Reading the Pro103 face of a CYTH domain: a minibinder mutation by mutation

The proline in this target's Phe-Pro-Trp stretch is the residue to notice first: a compact, uncharged surface in a neighborhood crowded with acids and arginines. A binder here has to cover that greasy spot while matching the charges around it. The target is the CYTH domain-containing protein from Pseudonocardiaceae, and the binder is an 88-residue minibinder. Every structure and every outcome below comes from computation; nothing was measured in the lab.

Target sequence: MAVEIERKFLLGGEPDWSAVRPGSIRRIEFEQVYLRVTEAGEKRIRRRVCDGRVSYEYARLTTARDGVREVEEVEIDGARYDRLMDDRDDSRHVIRKTRTTFPWDDRLYEVDHITDPGSRACWLLEVQVTRPDDAVAIPRFLPVVREVTSEPAYRNAQIALG
Starting binder sequence: MASAAERAARRAIFHEIMVALFQSADRELLSSDRSYRRLFRIAVRIMRNPRNRRRLFRLYRANPRRARRFIRRLVRRIRRRRRRRRAR

Co-folded model of the target and the binder:
């Protein structure tokens, strides 16, 4: 069980990746599926592809407040992923996204390109912080439109509603 | 206030630490966001130690290959210590 604290920003489009040293960029492709729940919180499974390797995870998440979540996350195998698909929340679309992660100065930046559902396609910057009110420096090459940490519409579970 | 050159050197050193951590990481762990964030926190901890920071900066300015060798030693040492703690 871990607490994740993140700040989230809407981007106007794809960043100019030439600004980042190539060896430090990591890209992961996600298929992210929300499961039915009977109580507060979220359950999700994800299929990840990184450097041609496939892996899977299950997570439970409880939002304490904007940008602050309790996360319980475990690795699972493909057979369990397939079985858990039977518990898919039919009201939510599968999210497909590519996450580009890179370090800049002393902070780690994650840029998500959400392509599915297409009606909600967007570019989001996520920054993990230690306190909700930490100052967050944004590299100038990132085309930030505004901070959306407090906007429920930009939570992945809400984006999945289409 | 750090100069532009100092900021660039810091990023280059940080990059080398991340590369060394990736090269030494369990391949299964590389596919997880949580594992990547953990490796990054190790890199931050290395750079927050004033002794490491001063030595790495000095080595890098003199000869980047020496800085890389020192980084690889640090990473191996940290990895062995962490494995021992988890095995207990």
């Amino acid at each position: 069980m871990a607490v994740e604290i993140e700040r989230k920003f809407l981007l106007g489009g794809e960043p100019d990746w030439s600004a980042v040293r190539p060896g430090s960029i990591r890209r992961i492709e996600f298929e992210q599926v929300y499961l039915r729940v009977t109580e507060a919180g979220e359950k999700r499974i994800r299929r990840r592809v990184c450097d041609g390797r496939v892996s899977y995870e299950y997570a439970r998440l409880t939002t304490a407040r904007d940008g602050v979540r309790e996360v319980e996350e475990v690795e699972i195998d493909g057979a369990r992923y397939d079985r858990l698909m039977d518990d898919r929340d039919d009201s939510r679309h599968v999210i497909r996204k590519t996450r580009t992660t890179f370090p800049w100065d002393d902070r780690l930046y994650e840029v998500d390109h959400i392509t599915d559902p297409g009606s909600r396609a967007c570019w989001l910057l996520e920054v993990q912080v230690t306190r909700p009110d930490d100052a967050v420096a944004i590299p100038r090459f990132l085309p930030v439109v505004r901070e959306v940490t407090s906007e429920p519409a930009y939570r992945n579970a809400q984006i999945a509603l289409g | 206030m750090a100069s532009a050159a100092e900021r660039a050197a810091r990023r280059a050193i940080f990059h080398e630490i991340m590369v060394a951590l990736f090269q030494s990481a369990d391949r299964e762990l590389l596919s997880s966001d949580r594992s990547y964030r953990r490796l990054f926190r190790i890199a931050v901890r290395i750079m927050r130690n004033p002794r490491n920071r001063r030595r790495l900066f000095r080595l890098y300015r003199a000869n980047p290959r020496r800085a890389r060798r020192f980084i690889r030693r640090l990473v191996r040492r940290i990895r062995r210590r962490r494995r021992r703690r988890r095995a207990r």

The proline is Pro103, followed by Trp104, Asp105 and Asp106. Nearby strands carry target acids, including Glu4, Glu73 and Glu110, and target arginines, including Arg46, Arg53 and Arg99. The binder meets them with its first two helices and the loop between. In helix 1, Phe14 packs on Pro103, Arg11 pairs with Asp105, and His15 rests on Arg21, Gly23 and Ser24. In helix 2, Asp33 forms salt bridges with Arg46 and Arg99, Arg34 pairs with Glu73, Arg37 pairs with Glu4 and Glu110, and Tyr36 and Phe40 add aromatic surface. This starting binder is the first template.

The first design carries Phe14→Leu + Phe40→Leu. In the template, Phe14 (helix 1) packs on the target's Pro103, while Phe40 (helix 2) covers Pro103, Asp106, Arg107 and Leu108. The double mutation is predicted to weaken binding, and the template stays. Neither leucine has a reliable modelled position, so new contacts can't be described. Leucine is still hydrophobic but lacks the ring, so lost aromatic surface is a plausible reason; the pair doesn't say which position matters more.

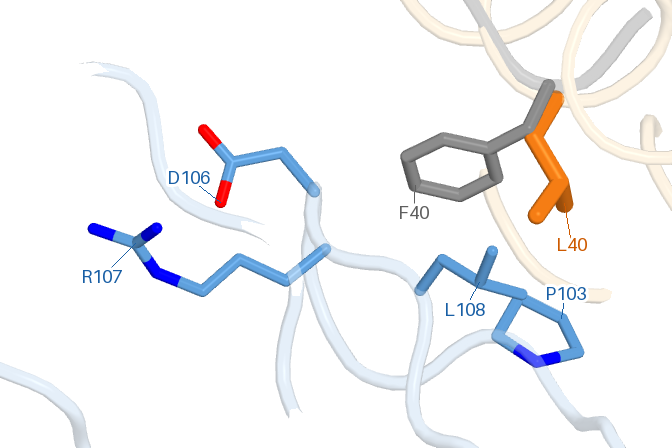
Phe40→Leu, with the old side chain in gray, the new one in orange and target residues Pro103, Asp106, Arg107 and Leu108 in blue. Throughout, dashed lines are the polar contacts of just the one model drawn; the text follows the consensus of the predictions, so the two can differ.

Next comes Arg27→Gln + Arg37→Tyr. Arg27, in helix 1, lies against the target's Arg53 despite their like charges. Arg37, in helix 2, bridges to Glu4 and Glu110 and packs on Gln128, with Arg99 also close. The design underperforms the template in silico and is set aside. No dependable contacts are available for Gln27 or Tyr37. Tyrosine can't supply the positive charge that faces the two glutamates, which may be the cost, though the two mutations are not separated.

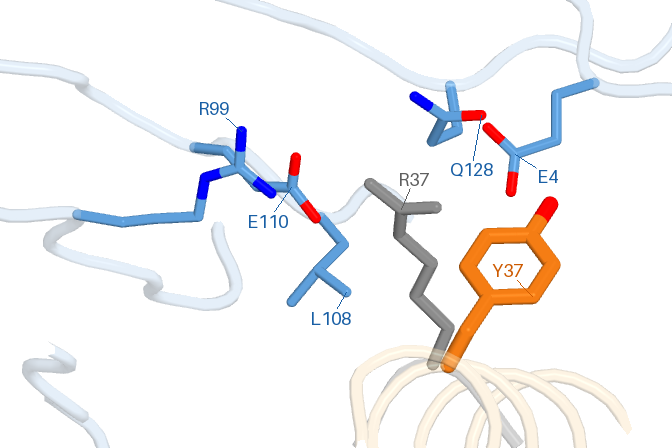
Arg37→Tyr, laid onto the earlier design's pose, near target residues Glu4, Arg99, Leu108, Glu110 and Gln128.

Ser32→Thr + Phe40→Glu changes the loop and helix 2 together. Ser32 makes only slight contact with the target's Arg48 and Glu75; Phe40 has the broad contact with Pro103, Asp106, Arg107 and Leu108 already described. Predicted binding is reduced, so the template is unchanged. The new side chains can't be placed with confidence. Glutamate brings a charge where a ring had covered proline and leucine, a likely mismatch, even with Arg107 nearby.

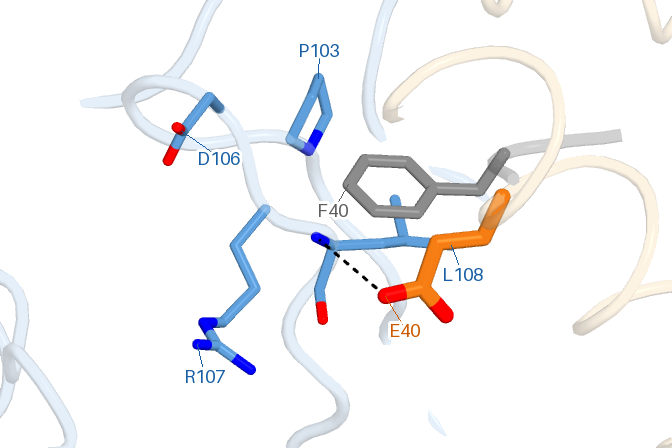
Phe40→Glu, shown with target residues Pro103, Asp106, Arg107 and Leu108.

Arg34→Phe is a single mutation in helix 2, at a residue that forms a salt bridge with the target's Glu73. It outperforms the template in silico and becomes the new one, so Phe34 is carried forward. The new ring makes only light contact with Glu73. Elsewhere, Asp33 no longer packs on Arg99, and Phe40 no longer packs on Pro103. These contacts show losses rather than gains, so they don't explain the improvement.

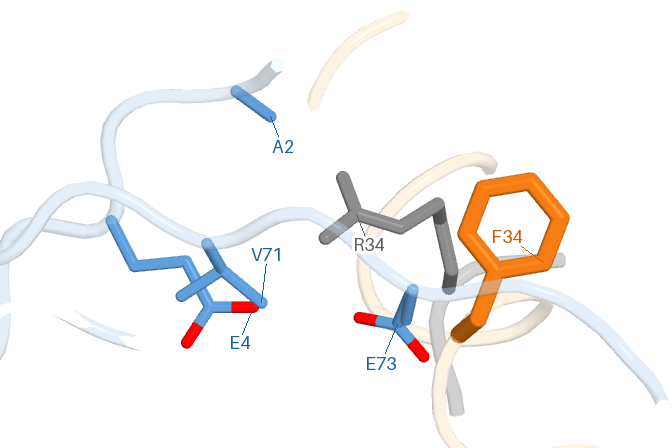
Arg34→Phe, beside target residues Ala2, Glu4, Val71 and Glu73.

On this template, Arg37 reaches further: it packs on Glu4 and Gln128 and forms salt bridges with Glu4, Glu6, Glu110 and Glu126, still with Arg99 close by. The next design is Glu28→Arg + Arg37→Glu. Glu28, near the end of helix 1, only grazes the target's Arg53. The combination is predicted to be strongly harmful and is dropped. The model gives no trustworthy contacts for either new residue. Both changes plausibly put like charges together, arginine near Arg53 and glutamate among four glutamates, but their shares of the loss are unknown.

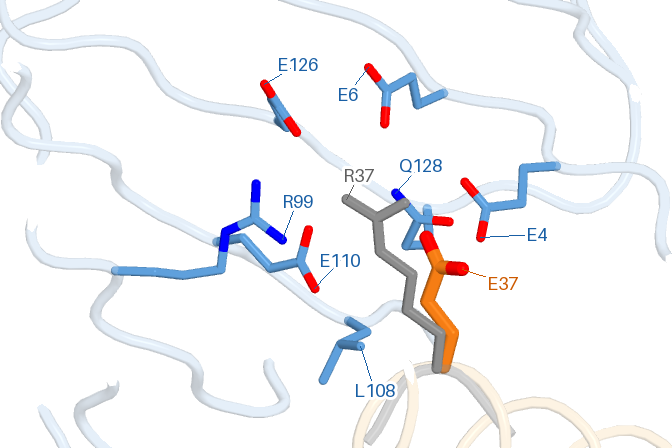
Arg37→Glu, laid onto the earlier design's pose, near target residues Glu4, Glu6, Arg99, Leu108, Glu110, Glu126 and Gln128.

Arg37→Glu also appears with Glu16→His. Glu16, in helix 1, has a salt bridge with the target's Arg21, and Arg37 has the acid cluster just described. Together the mutations are predicted to weaken binding, and the template holds. Again, neither replacement has a position worth interpreting. Histidine lacks glutamate's negative charge and Glu37 reverses a positive one, so both charge matches probably suffer. Which loss counts for more is open.

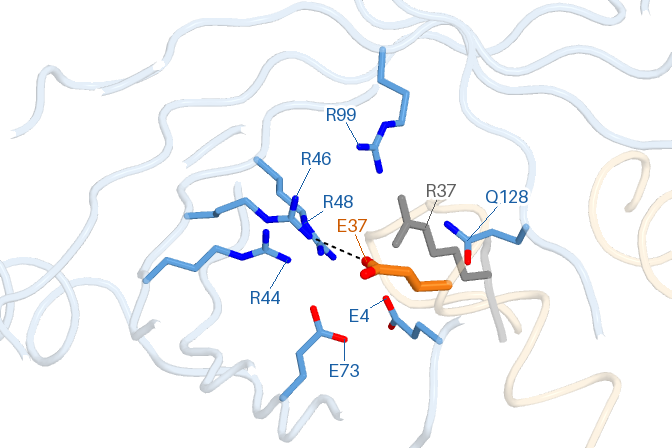
Arg37→Glu, with target residues Glu4, Arg44, Arg46, Arg48, Glu73, Arg99 and Gln128.

Arg11→Tyr tests one helix 1 position alone. Arg11 packs on the target's Asp105. Predicted binding is reduced, and Arg11 remains in the template. Where Tyr11 settles is uncertain, so no new contact can be named. The likely reason is charge: tyrosine offers a ring, but not the positive charge that suits an aspartate.

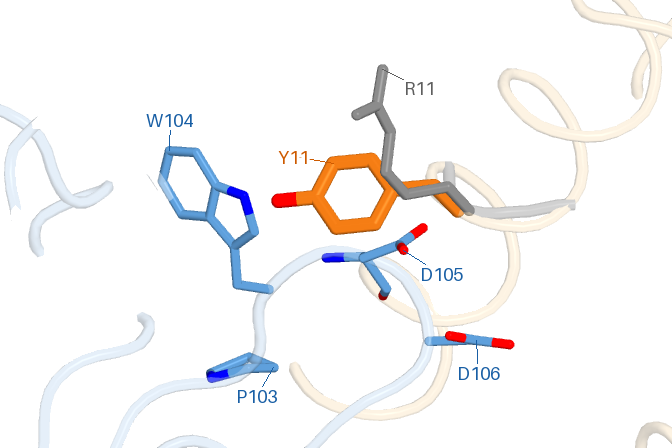
Arg11→Tyr, laid onto the earlier design's pose, near target residues Pro103, Trp104, Asp105 and Asp106.

Arg11→Asn + Phe40→Met changes both helices. Arg11 sits on Asp105 as before, while Phe40 in this template packs on Arg107, Leu108 and Gln128 of the target. The design falls far behind the template in silico and is not kept. Neither Asn11 nor Met40 is placed reliably. Asparagine is neutral and methionine is not aromatic, so each may give up something useful, but the pair can't divide the blame.

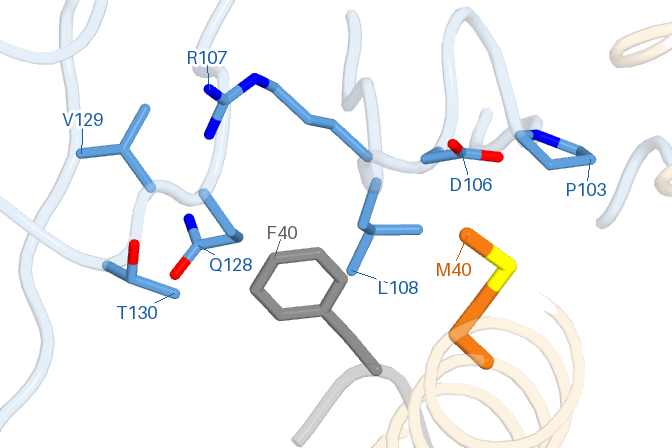
Phe40→Met, shown with target residues Pro103, Asp106, Arg107, Leu108, Gln128, Val129 and Thr130.

Phe22→Gln + Ser31→Asp acts around the end of helix 1 and the loop. Phe22 packs on the target's Ser24 and Arg26; Ser31 lightly meets Arg48, Cys50 and Ser55. The pair is predicted to be harmful, so both original residues stay. No firm contacts emerge for the replacements. Swapping a hydrophobic ring for a polar chain at position 22 may cost packing. An aspartate near Arg48 looks reasonable on charge alone, but this design can't show its separate effect.

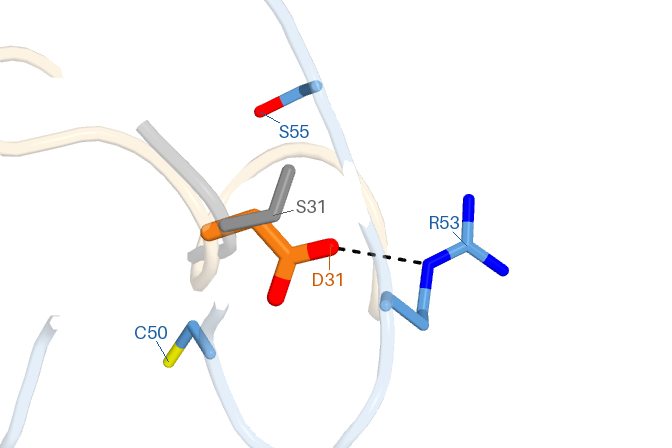
Ser31→Asp, near target residues Cys50, Arg53 and Ser55.

Arg7→Phe is another single mutation, close to the start of helix 1. Arg7 makes only slight contact with the target's Asp105. Even so, the design underperforms the template in silico, and Arg7 is retained. Phe7 has no well-supported position. Losing a positive charge near an aspartate is a possible reason, though so light a contact explains the result only weakly.

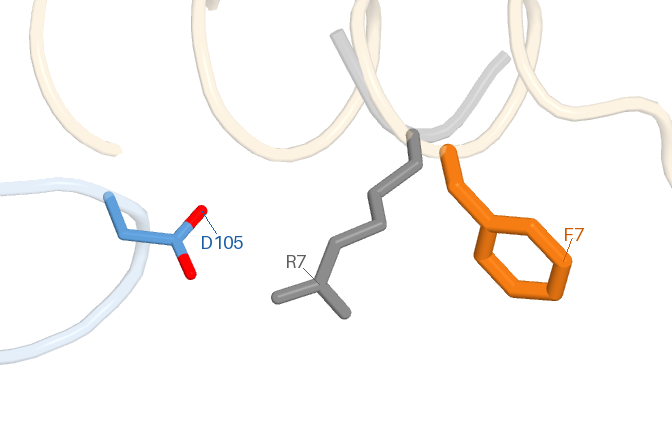
Arg7→Phe, laid onto the earlier design's pose, near target residue Asp105.

Arg11→Asp + Arg48→Gln removes two positive charges. Arg11 packs on the target's Asp105; Arg48 of the binder, farther along helix 2, just touches the target's Thr130. Predicted binding drops heavily, and the template stands. The modelled interface is too uncertain to assign contacts to either new side chain. Asp11 would face Asp105 with the same charge, a probable source of repulsion, while any contribution from Gln48 remains unresolved.

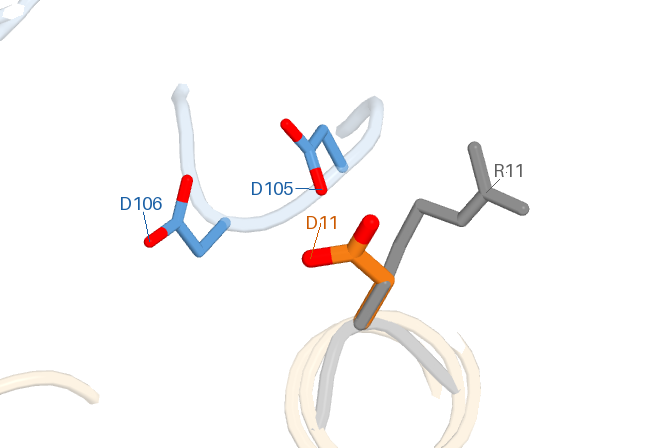
Arg11→Asp, laid onto the earlier design's pose, near target residues Asp105 and Asp106.

Phe14→Trp + Arg37→Met pairs a larger aromatic with an uncharged chain. Phe14 now packs on the target's Asp106, and Arg37 holds the cluster of Glu4, Glu6, Glu110 and Glu126. The design is predicted to weaken binding by a wide margin, and neither mutation is carried forward. Contacts for Trp14 and Met37 can't be read with confidence. Methionine cannot form the salt bridges of Arg37, a likely part of the problem; whether the bulk of tryptophan also hurts is unknown.

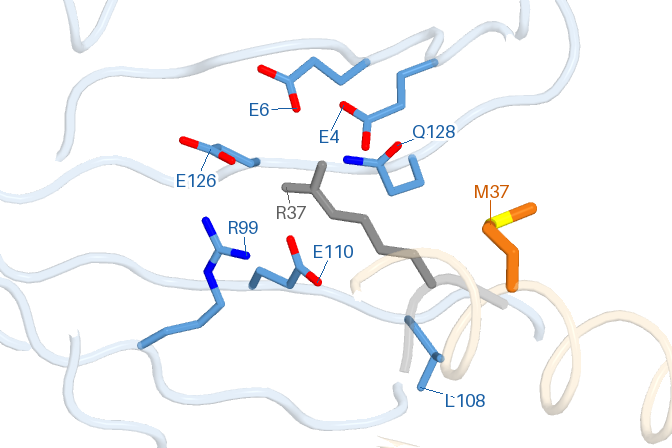
Arg37→Met, beside target residues Glu4, Glu6, Arg99, Leu108, Glu110, Glu126 and Gln128.

Phe40→Leu returns, this time alone. Phe40 packs on Arg107, Leu108 and Gln128 of the target. The mutation is predicted to be very harmful, so Phe40 stays. Leu40 has no reliable placement. Because nothing else changes, the loss belongs to this substitution, and it suggests that a hydrophobic side chain without the aromatic ring is not enough here.

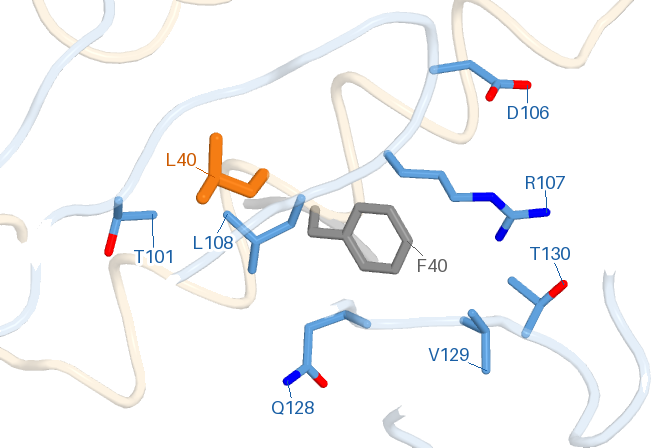
Phe40→Leu, shown with target residues Thr101, Asp106, Arg107, Leu108, Gln128, Val129 and Thr130.

Met18→Phe + Glu28→Asp is confined to helix 1. Met18 packs on the target's Pro103, and Glu28 brushes Arg53. Predicted binding is much reduced, and the template is kept. Neither new side chain can be located securely. Phenylalanine is bulkier and more rigid than methionine, so it may fit less well by the proline; aspartate keeps the negative charge but is shorter. The separate effects remain unknown.

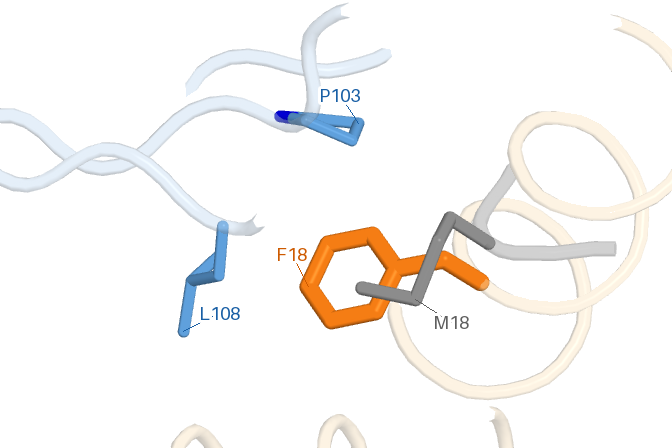
Met18→Phe, near target residues Pro103 and Leu108.

His15→Val + Gln23→Asn also changes helix 1. His15 packs on the target's Arg21, while Gln23 makes slight contact with Arg26. This design far outperforms the template in silico, and both mutations are carried forward. Val15 now packs on Pro103, and Asn23 hydrogen-bonds to Arg26. Elsewhere in the binder, Phe14 packs on Arg107, Val19 packs on Ser24, and Asp26 gains a salt bridge with Arg26. A small hydrophobic side chain suits proline, which may help, but the credit belongs to the pair.

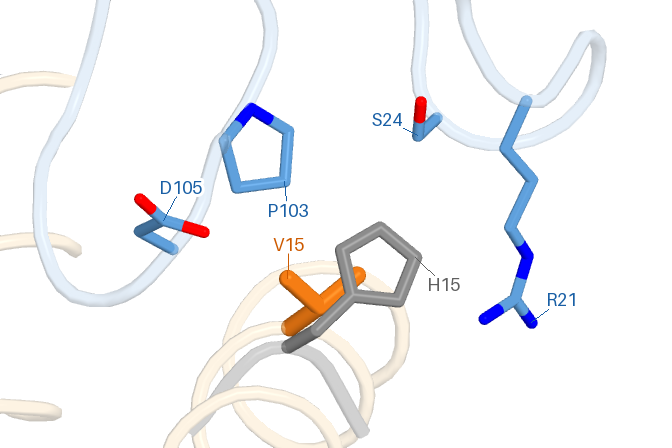
His15→Val, with target residues Arg21, Ser24, Pro103 and Asp105.

Arg11→Lys + Ser31→Phe builds on that template. Arg11 packs on and forms a salt bridge with the target's Asp105; Ser31, in the loop, only skims Glu75. The combination is predicted to strengthen binding and replaces the template. Lys11 keeps both the packing and the salt bridge, while Phe31 packs on Cys50 and Arg53. Added hydrophobic contact in the loop is a plausible reason, with the charge match at position 11 preserved, though the two were not tried apart.

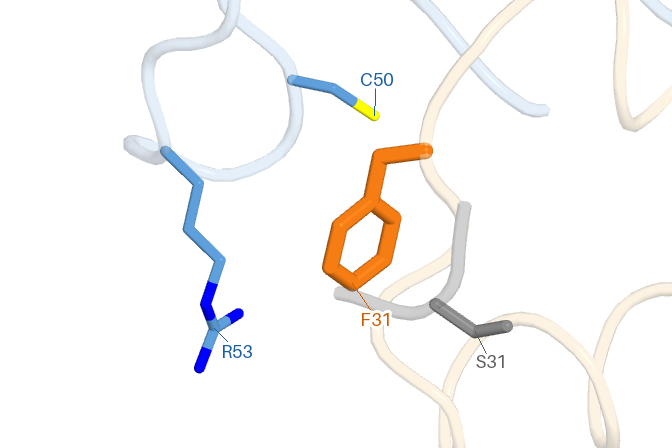
Ser31→Phe, with the old binder laid onto the new pose, near target residues Cys50 and Arg53.

This last template is the overall best, and its predicted binding is far better than that of the starting binder. It carries Arg11→Lys + His15→Val + Gln23→Asn + Ser31→Phe + Arg34→Phe.

Final binder sequence: MASAAERAARKAIFVEIMVALFNSADRELLFSDFSYRRLFRIAVRIMRNPRNRRRLFRLYRANPRRARRFIRRLVRRIRRRRRRRRAR

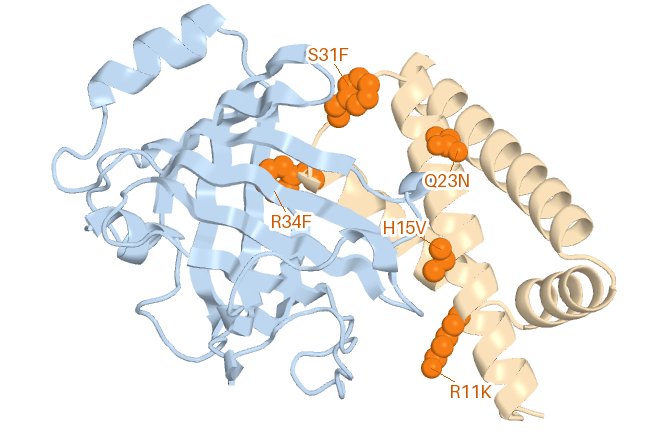
The whole final complex, with the target in pale blue, the binder in pale orange and the side chains that differ from the start as orange spheres.

What does this target want from a binder? Around Pro103, the predictions favor compact hydrophobic cover from helix 1: Val15 packs on Pro103 and Trp104, with Met18 also on Pro103. Beside it, position 11 needs a positive charge for Asp105. Arginine and lysine both appear in favored designs, whereas tyrosine alone is predicted to be harmful, and asparagine and aspartate occur only in losing pairs.

In helix 2, position 40 calls for phenylalanine against Arg107, Leu108 and Gln128. Leucine fails there on its own, and the designs with methionine or glutamate also lose, though alongside other mutations. Position 37 appears to need arginine for Glu4, Glu6, Glu110 and Glu126. Tyrosine, methionine and glutamate all come with reduced predicted binding, but never as single mutations, so that lesson is strong in pattern rather than proven.

An acid on the target does not always demand a base. At position 34, phenylalanine is favored over arginine despite the lost salt bridge, and in the final complex it packs on Glu57, Val71 and Glu73. Phenylalanine in the loop at position 31 also belongs to a favored pair, covering Cys50 and Arg53.

The target's arginines have partners of their own: Glu16 for Arg21, Asn23 and Asp26 for Arg26, and Asp33 for Arg46 and Arg99. Asp26 and Asp33 were never varied, so their value is inferred from contacts alone. Overall, the predictions favor keeping the ring at position 40 and the positive charges at 11 and 37, and avoiding acids where the target is already acidic.